# Minibinder variants against a Eubacteriales phosphohydrolase

Target, a phosphohydrolase from Eubacteriales: MLNQSQLILEMSDYLANDPRRIHHFLKVLGFAQAISSCEQLDPCTATILETAAIVHDIGSKISEAKYGQSNGKLQEQEGPAEARKVLESLDYPSNIIDRVCYLVAHHHTYNTIAGLDYQVLIEADFLVNAYDRSLSPESIQSFGSRYFKTQTGKYLLERLYLKDHRT

Starting minibinder: QISPGMTVEYVNRLSFAEAFRAYKKGLRPALTEEEREEVEHGYYMGDDDEEFFSLLREYIEKYQ

Folding the sequences together gives this model.
């Protein structure tokens, strides 16, 4: 049985005492759900996307514990095995687990985005990071023009960060 | 004096935004495509500023 609430609680336990990371994945999930609904993703794709949104940073905690630091390389190395363990413990189907682990392993590779699950995840994650990291308008515009493809994602990016127009 | 690529000492003097601007202008190590994607992911999507800086320093040291 797929139970998103149980996954959220399991990840909150995994990231205990780290409200920054817990808030991060909840915000990514929120944007992913909005974009997914407006873009009419099929249920399987939406399930993969939302699951990935919750677990995509799972490698950061273990990388910090093992190496004293975390980065995309270390998260890519450590994250998939951790995500698999959590999702298997919650009886997720193997096809969903395999795709989610792929997204966890490759979420820093933007020039080979394939599939709406991957595309929406990147957009949702950036919508959160642009504010949390105080990225410049120039950086936001550059990332948006290069990597945003969905109409809903572009709308959110413009509404949140690119306010240079009105009537 | 412009040296080829960044040094750790130079990067340590820069703010987060300054370091990325210098990186984009080509004051960076001769990174492979995969290494560039990793560093840029750290800038855009990293957990904190130190994720970007630690990667940048690591690759500067690798290629010095």
């Amino acid at each position: 049985m797929l139970n998103q609430s149980q996954l959220i609680l399991e990840m909150s336990d995994y990231l205990a005492n780290d409200p920054r990371r817990i808030h991060h994945f909840l915000k990514v999930l929120g944007f992913a759900q909005a974009i997914s609904s407006c873009e009419q993703l099929d249920p399987c794709t939406a399930t993969i996307l939302e699951t990935a949104a919750i677990v995509h940073d799972i490698g950061s905690k273990i990388s910090e514990a093992k190496y004293g630091q975390s980065n995309g390389k270390l998260q890519e190395q450590e994250g998939p095995a951790e995500a698999r363990k959590v999702l298997e413990s919650l009886d997720y189907p193997s096809n969903i687990i395999d795709r989610v682990c792929y997204l966890v392993a490759h979420h820093h590779t933007y020039n080979t985005i394939a599939g709406l699950d991957y595309q929406v995840l990147i957009e949702a994650d950036f919508l959160v990071n642009a504010y949390d990291r105080s990225l410049s308008p120039e950086s936001i515009q550059s990332f948006g023009s290069r990597y945003f493809k969905t109409q809903t994602g572009k709308y959110l990016l413009e509404r949140l960060y690119l306010k240079d127009h009105r009537t | 004096q412009i040296s080829p690529g960044m040094t750790v000492e130079y990067v340590n003097r820069l703010s987060f935004a300054e370091a990325f601007r210098a990186y984009k202008k080509g004051l960076r190590p001769a990174l492979t495509e995969e290494e560039r994607e990793e560093v840029e992911h750290g800038y855009y999507m990293g957990d904190d500023d130190e994720e970007f800086f630690s990667l940048l320093r690591e690759y500067i040291e690798k290629y010095q």

All structures and effects on binding described here were computed, and none was measured in the laboratory.

## Round 1

Following Glu33Lys/Tyr44Arg, the binder was predicted to hold the target far less tightly. In binder helix 3, Glu33 had hydrogen-bonded to target Asn111, and Tyr44 had rested against target Phe126, Ser139 and Phe143. The variant could not be placed reliably. Burying a charge in that largely aromatic patch may have been costly, though the charge reversal at 33 could also have contributed. The starting sequence remained the working design.

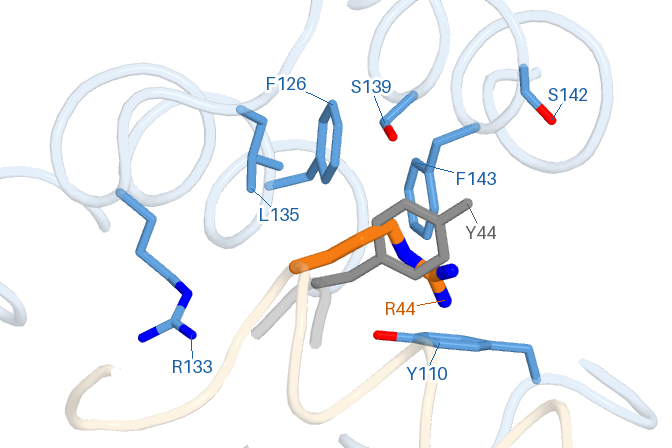
Tyr44Arg beside target Phe126, Ser139 and Phe143, with the old side chain gray, the new one orange and target residues blue. Only one of the repeated predictions is pictured each time, with dashes for its possible hydrogen bonds; some don't hold up in repeat predictions, and the text doesn't count them.

## Round 2

Given Glu37Asp/Asp47Glu, the model expected improved binding. In the binder loop after helix 3, Glu47 kept the aspartate's backbone hydrogen bond to target Arg20 and salt bridge with Arg21. The longer side chain also reached target Ser60 with a hydrogen bond, although it lay near the negative Glu64 as well as Asp57. That bond may have outweighed the repulsion and the loss of binder residue 37's hydrogen bond to target Asn111. Both mutations entered the working design.

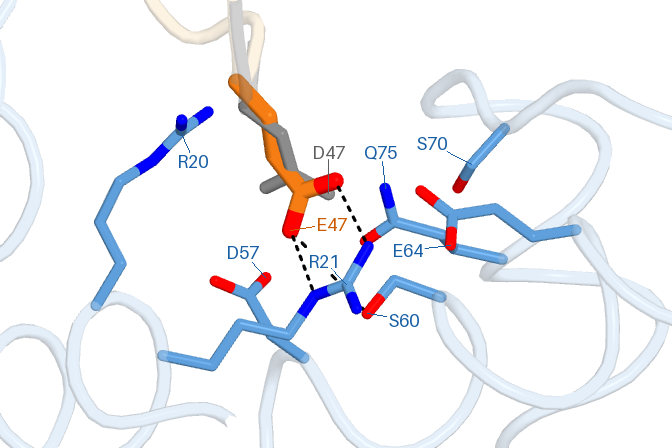
Asp47Glu among target Arg20, Arg21, Asp57, Ser60 and Glu64.

## Round 3

Phe16Trp/Phe20Ser was expected to weaken binding greatly. In binder helix 2, Phe16 had leaned on target Arg133 and Leu135, while Phe20 had grazed target Ser139. No dependable complex emerged. Tryptophan may have crowded the interface, or losing the ring at 20 may have loosened the binder's own packing. Neither mutation was kept.

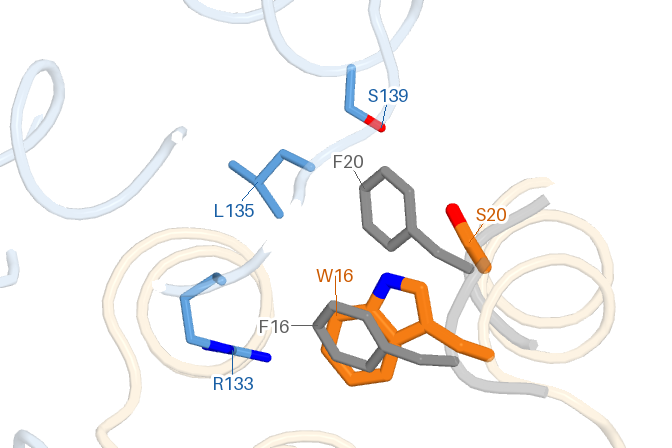
Phe16Trp/Phe20Ser near target Arg133, Leu135 and Ser139.

## Round 4

Following Gly42Ala/Tyr44Phe, the binder was predicted to bind less tightly. Both helix 3 positions kept their partners: Ala42 bonded through its backbone to target Arg133, and Phe44 sat against target Phe126, Ser139 and Phe143. Elsewhere, binder His41 switched its hydrogen bond from target Tyr110 to His108, binder Tyr43 gained a backbone bond to target Arg133, and binder Arg28 approached the likewise positive target Arg146. These mixed shifts gave no clear cause, and the pair was dropped.

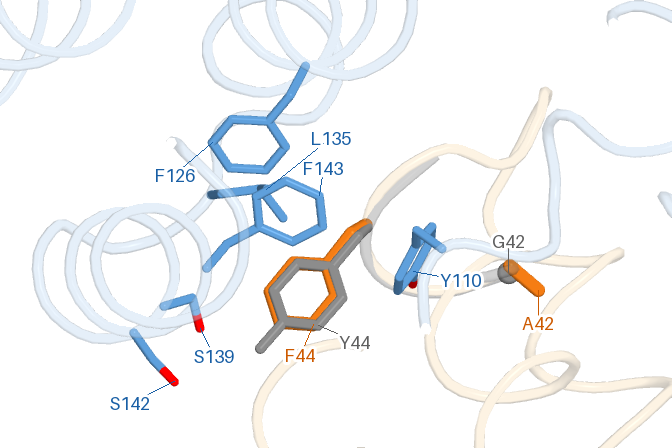
Gly42Ala/Tyr44Phe with target Tyr110, Phe126, Ser139 and Phe143.

## Round 5

Given His41Phe/Gly46Glu, the model expected sharply diminished binding. Binder His41 had lain against target His108 and Tyr110, hydrogen-bonding to the latter, and the backbone of loop residue Gly46 had bonded to target Arg133. The variant's position was uncertain. Phenylalanine cannot supply the histidine's hydrogen bond, and glutamate may have strained a loop shaped around glycine. The working design stayed as it was.

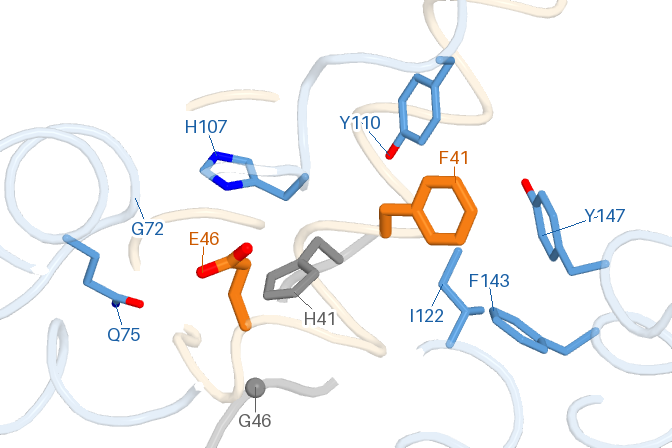
His41Phe/Gly46Glu with target Gly72, Gln75, His107 and Tyr110.

## Round 6

Glu33Leu/Glu47Tyr was expected to weaken binding. Binder Tyr47 lay along target Arg20 and Arg21 and kept the backbone bond to Arg20, but gave up the salt bridge to Arg21 and the hydrogen bond to Ser60. Binder Leu33 let go of target Asn111, binder His41 lost its bond to target Tyr110, and binder Arg28 neared target Arg146. Aromatic packing apparently could not repay the lost polar contacts, and both mutations were set aside.

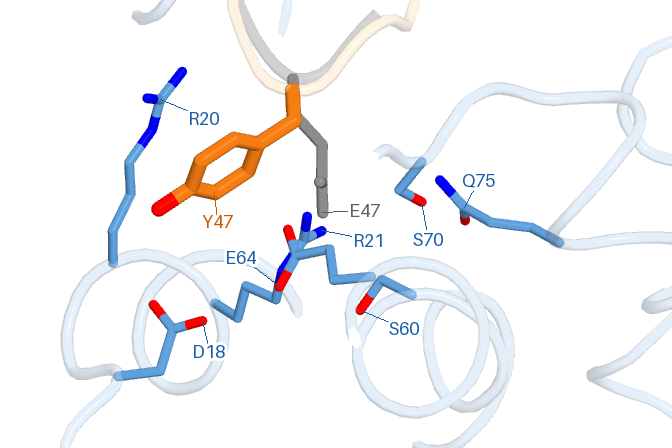
Glu47Tyr beside target Arg20, Arg21, Ser60 and Glu64.

## Round 7

Following Phe16Leu/Lys24Gln, the binder was predicted to grip the target more tightly. In helix 2, the smaller Leu16 only brushed target Arg133 and Leu135, and position 24 had no lasting target contact before or after. Binder Tyr43 gained a backbone hydrogen bond to target Arg133, while binder Asp48 lost its own and binder Glu33 lost its bond to target Asn111. The contacts did not readily explain the gain. Both mutations were carried forward.

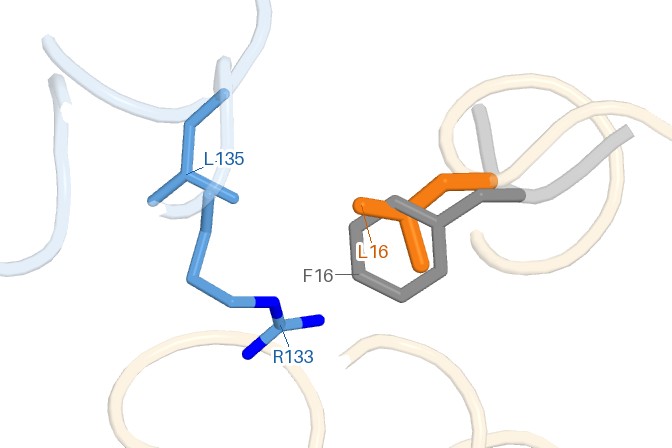
Phe16Leu next to target Arg133 and Leu135.

## Round 8

Given Leu16Tyr/Glu47Ser, the model expected diminished binding. Binder Tyr16 met the target as lightly as leucine had. Binder Ser47 made backbone bonds to target Arg20 and Arg133 but lost the links to Arg21 and Ser60, and binder Gly42 and Tyr43 lost their backbone bonds to target Arg133. As in round 6, this suggested that an acid at 47 was useful despite the target's nearby negative charges. Neither mutation was retained.

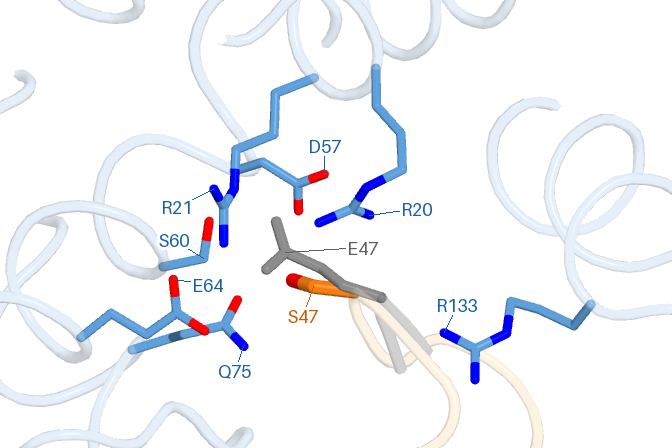
Glu47Ser with target Arg20, Arg21, Ser60 and Arg133.

## Round 9

Gly42Gln/Asp48Pro was expected to weaken binding severely. Binder Gly42 had bonded through its backbone to target Arg133, and Asp48 in the loop had skimmed target Arg20 and Arg133. The model found no convincing arrangement. Either added bulk at 42 or a rigid proline could have distorted the backbone around target Arg133. The pair was discarded.

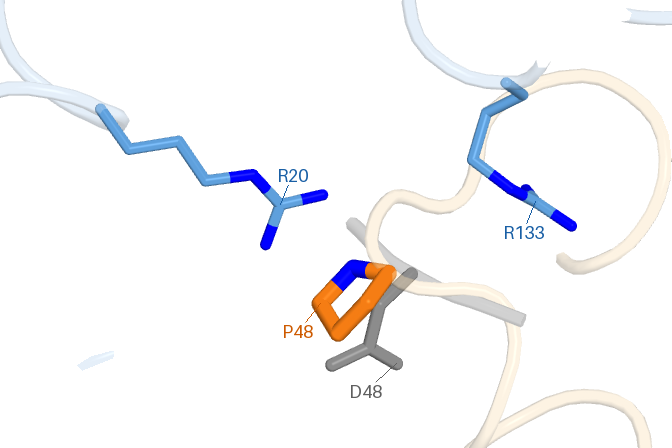
Asp48Pro laid onto the earlier design's pose, near target Arg20 and Arg133.

## Round 10

Following Glu51Phe/Ser54Asp, predicted binding was far weaker. In binder helix 4, Glu51 had contacted target Ser70 and Asn71 and hydrogen-bonded to the Gly72 backbone. Phe51 covered target Asn71 and Gly72 without that bond, and Asp54 lost a faint contact with target Gln69. Binder Met45 also slipped off target Tyr110, and binder Glu47 lost its bond to target Ser60. The polar target loop may have suited a ring poorly. The working design was unchanged.

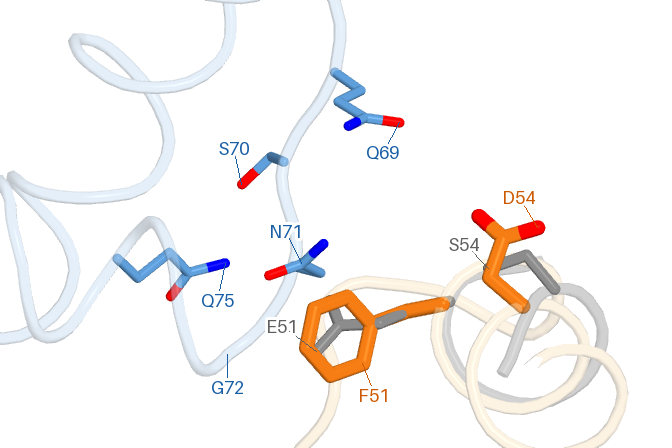
Glu51Phe/Ser54Asp along target Gln69, Ser70, Asn71 and Gly72.

## Round 11

Given His41Asp/Tyr44Phe, the model expected greatly diminished binding. Binder His41 had nestled against target His108 and Tyr110 with hydrogen bonds to both, and Tyr44 had occupied the target's aromatic patch. No trustworthy placement was obtained. Phe44 had preserved its packing in round 4, so suspicion fell on the short, charged Asp41, though its effect was not isolated. Both mutations were left behind.

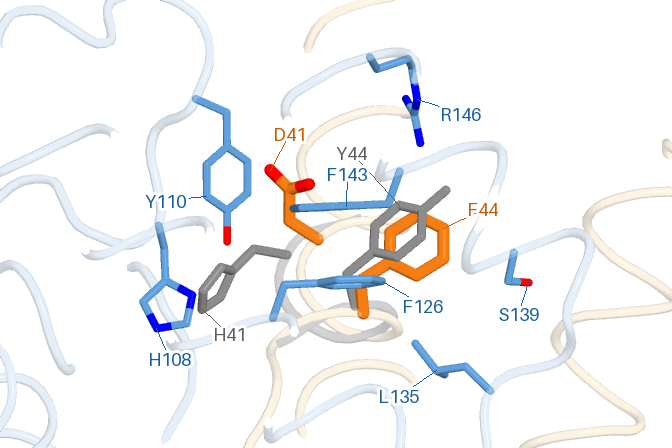
His41Asp/Tyr44Phe with target His108, Tyr110, Phe126 and Phe143.

## Round 12

Asp49Tyr/Glu51Tyr was expected to weaken binding by a wide margin. In binder helix 4, Asp49 had formed a salt bridge with target Arg133, and Glu51 had bonded to the backbone of target Gly72. The new contacts could not be resolved, but bulky, neutral tyrosines were probably poor substitutes for these carboxylates. Neither was adopted.

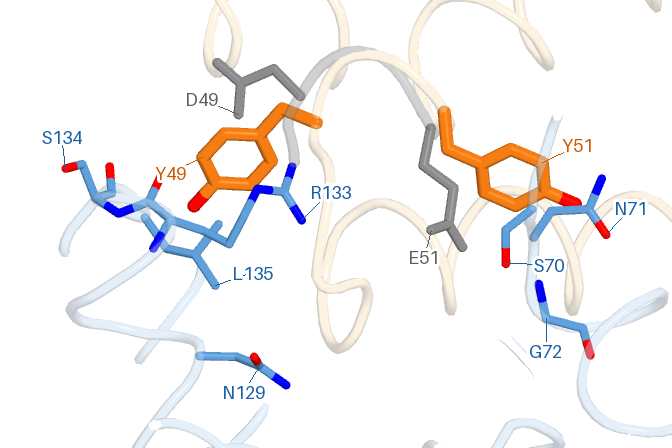
Asp49Tyr/Glu51Tyr laid onto the earlier design's pose, with target Ser70, Asn71, Gly72 and Arg133.

## Round 13

Following Asp37Val/Tyr43Thr, the binder was predicted to bind much less tightly. Binder Asp37 had made only glancing contact with target Asn111, whereas Tyr43 had covered target Leu135 and Ser139, hydrogen-bonding to Ser139 and, through its backbone, to Arg133. The variant settled into no reliable position, plausibly because threonine lacked the tyrosine's reach, although valine could also have unsettled helix 3. The working design stood.

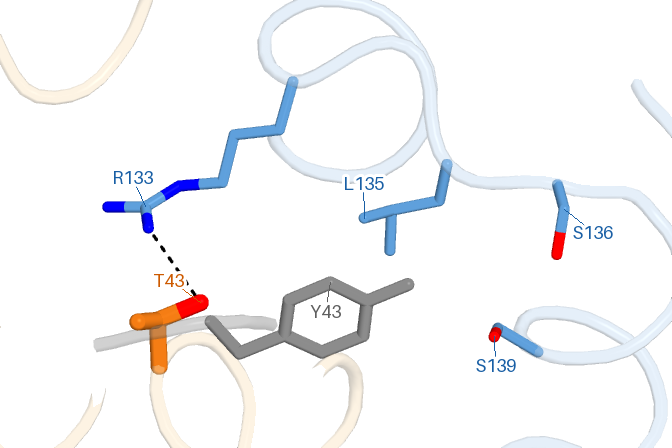
Tyr43Thr beside target Arg133, Leu135, Ser136 and Ser139.

## Round 14

Given Gly42Gln/Asp49Glu, the model expected much poorer binding. Binder Gln42 lost the backbone bond to target Arg133 and merely grazed Asn71, Gly72 and Arg133. Binder Glu49, though still acidic, no longer formed the salt bridge. Binder Met45 also left target Tyr110, and binder Glu51 lost its bond to target Gly72. The fit around target Arg133 seemed too close for this pair of longer side chains, and both were dropped.

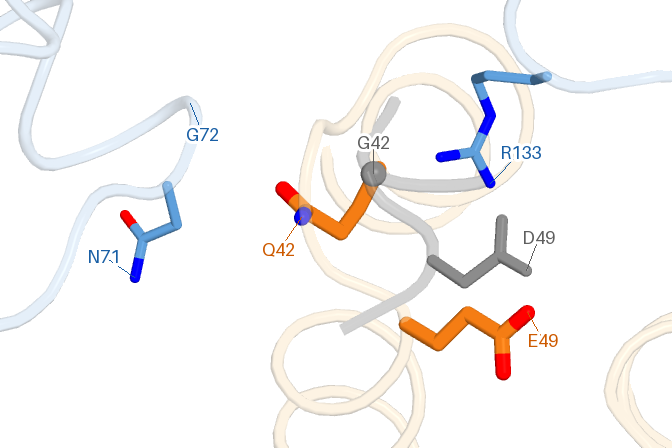
Gly42Gln/Asp49Glu near target Asn71, Gly72 and Arg133.

## Round 15

Tyr44Thr/Glu51Ala was expected to weaken binding drastically. The binder gave up both the ring that had met target Phe126 and Phe143 and the carboxylate that had reached the target loop at Gly72. No credible complex was modelled, perhaps because both replacements were too short for those partners. Neither mutation went forward.

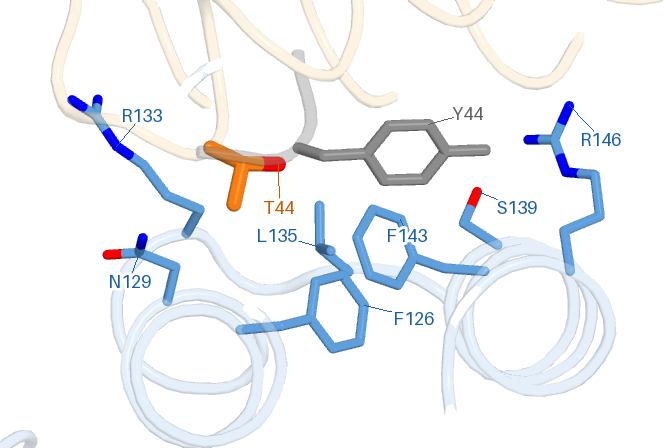
Tyr44Thr facing target Phe126, Ser139 and Phe143.

## Round 16

Following Ala17Asn/Asp48Ser, the binder was predicted to bind more tightly. Ala17 in helix 2 had made no consistent target contact, but Asn17 hydrogen-bonded to the backbone of target Ser134 and Ser136 and tucked against Leu135 and Ser136. An amide can both donate and accept hydrogen bonds, which probably suited this loop. Binder Leu16 also closed onto target Arg133, while binder His41 eased off the target Tyr110 ring. Binder Ser48 only brushed target Arg133, though its share of the gain could not be separated. Both mutations joined the working design.

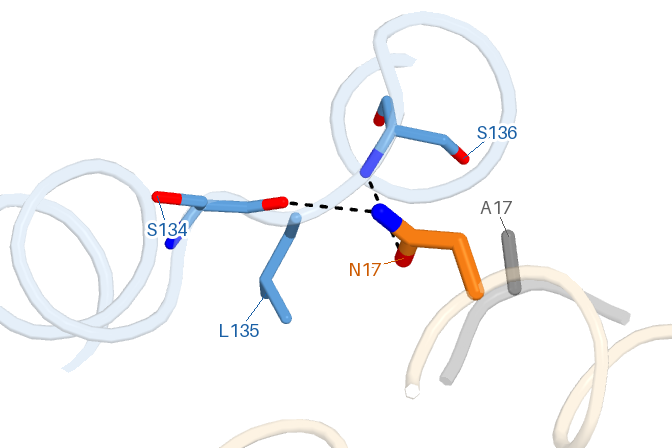
Ala17Asn alongside target Ser134, Leu135 and Ser136.

## Round 17

Given Tyr44Met/Phe52Leu, the model expected strongly diminished binding. Binder Met44 still met target Phe126, Ser139 and Phe143, while Leu52 in helix 4 lost a light contact with target Arg133 and binder Glu47 lost its backbone bond to target Arg20. A flexible chain may have filled the aromatic patch less well than a ring, or Phe52 may have supported the binder's fold. The pair was not kept.

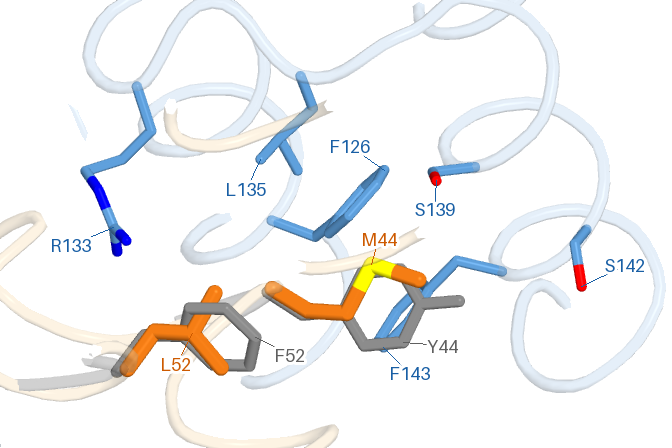
Tyr44Met/Phe52Leu with target Phe126, Arg133, Ser139 and Phe143.

## Round 18

Glu34Gln/Tyr44Ser was expected to weaken binding greatly. Binder Gln34 lost a marginal contact with target Lys73. Binder Ser44 still reached target Phe126 and Phe143 but no longer Ser139, and binder Tyr43 gained a bond to the backbone of target Ser136. Serine probably buried too little of the aromatic patch for that bond to compensate. The working design was retained.

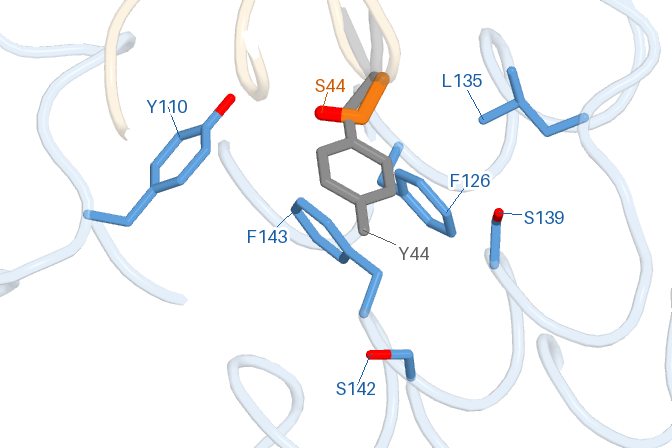
Tyr44Ser opposite target Phe126, Ser139 and Phe143.

## The final design and what the target favors

The best design came from round 16 and was predicted to bind far better than the start, with a confidently modelled interface. It carried Phe16Leu/Ala17Asn/Lys24Gln/Glu37Asp/Asp47Glu/Asp48Ser.

Final sequence: QISPGMTVEYVNRLSLNEAFRAYQKGLRPALTEEERDEVEHGYYMGESDEEFFSLLREYIEKYQ

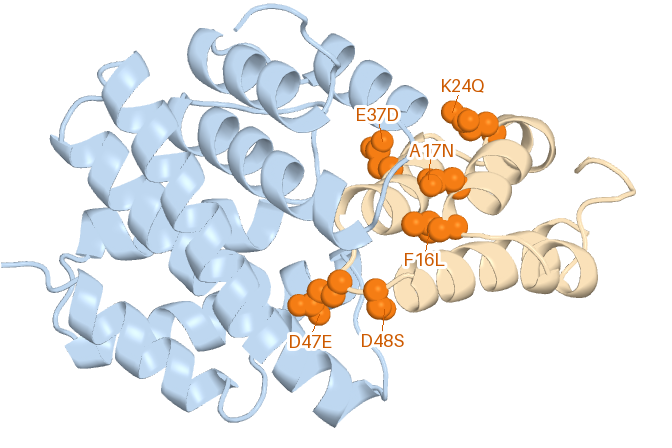
The whole final complex, with the target pale blue, the binder pale orange and side chains that differ from the start as orange spheres.

Mutations always came in pairs, so preferences at single positions remained inferences. The predictions favored an interface carried by binder residues 41 to 51. Its core was Tyr44 against target Phe126 and Phe143, Tyr43 against target Leu135 and Ser139, and Met45 against target Tyr110, Asp125, Phe126 and Asn129. Beside them, binder His41 offered a hydrogen-bonding ring to target His108 and Tyr110.

Around that core, the predictions favored polar groups of matched length: binder Asp49 and the backbones of Gly42, Tyr43 and Gly46 for target Arg133, a glutamate at 47 for target Arg21 and Ser60, and another at 51 beside target Asn71. On binder helix 2, they favored a modest hydrophobic residue at 16 and an asparagine at 17 for the backbone of target Ser134 and Ser136. They disfavored variants that replaced the binder's core tyrosines or His41, added side chains at 42 or 46, put proline in the loop, or traded the acids at 47, 49 and 51 for neutral residues.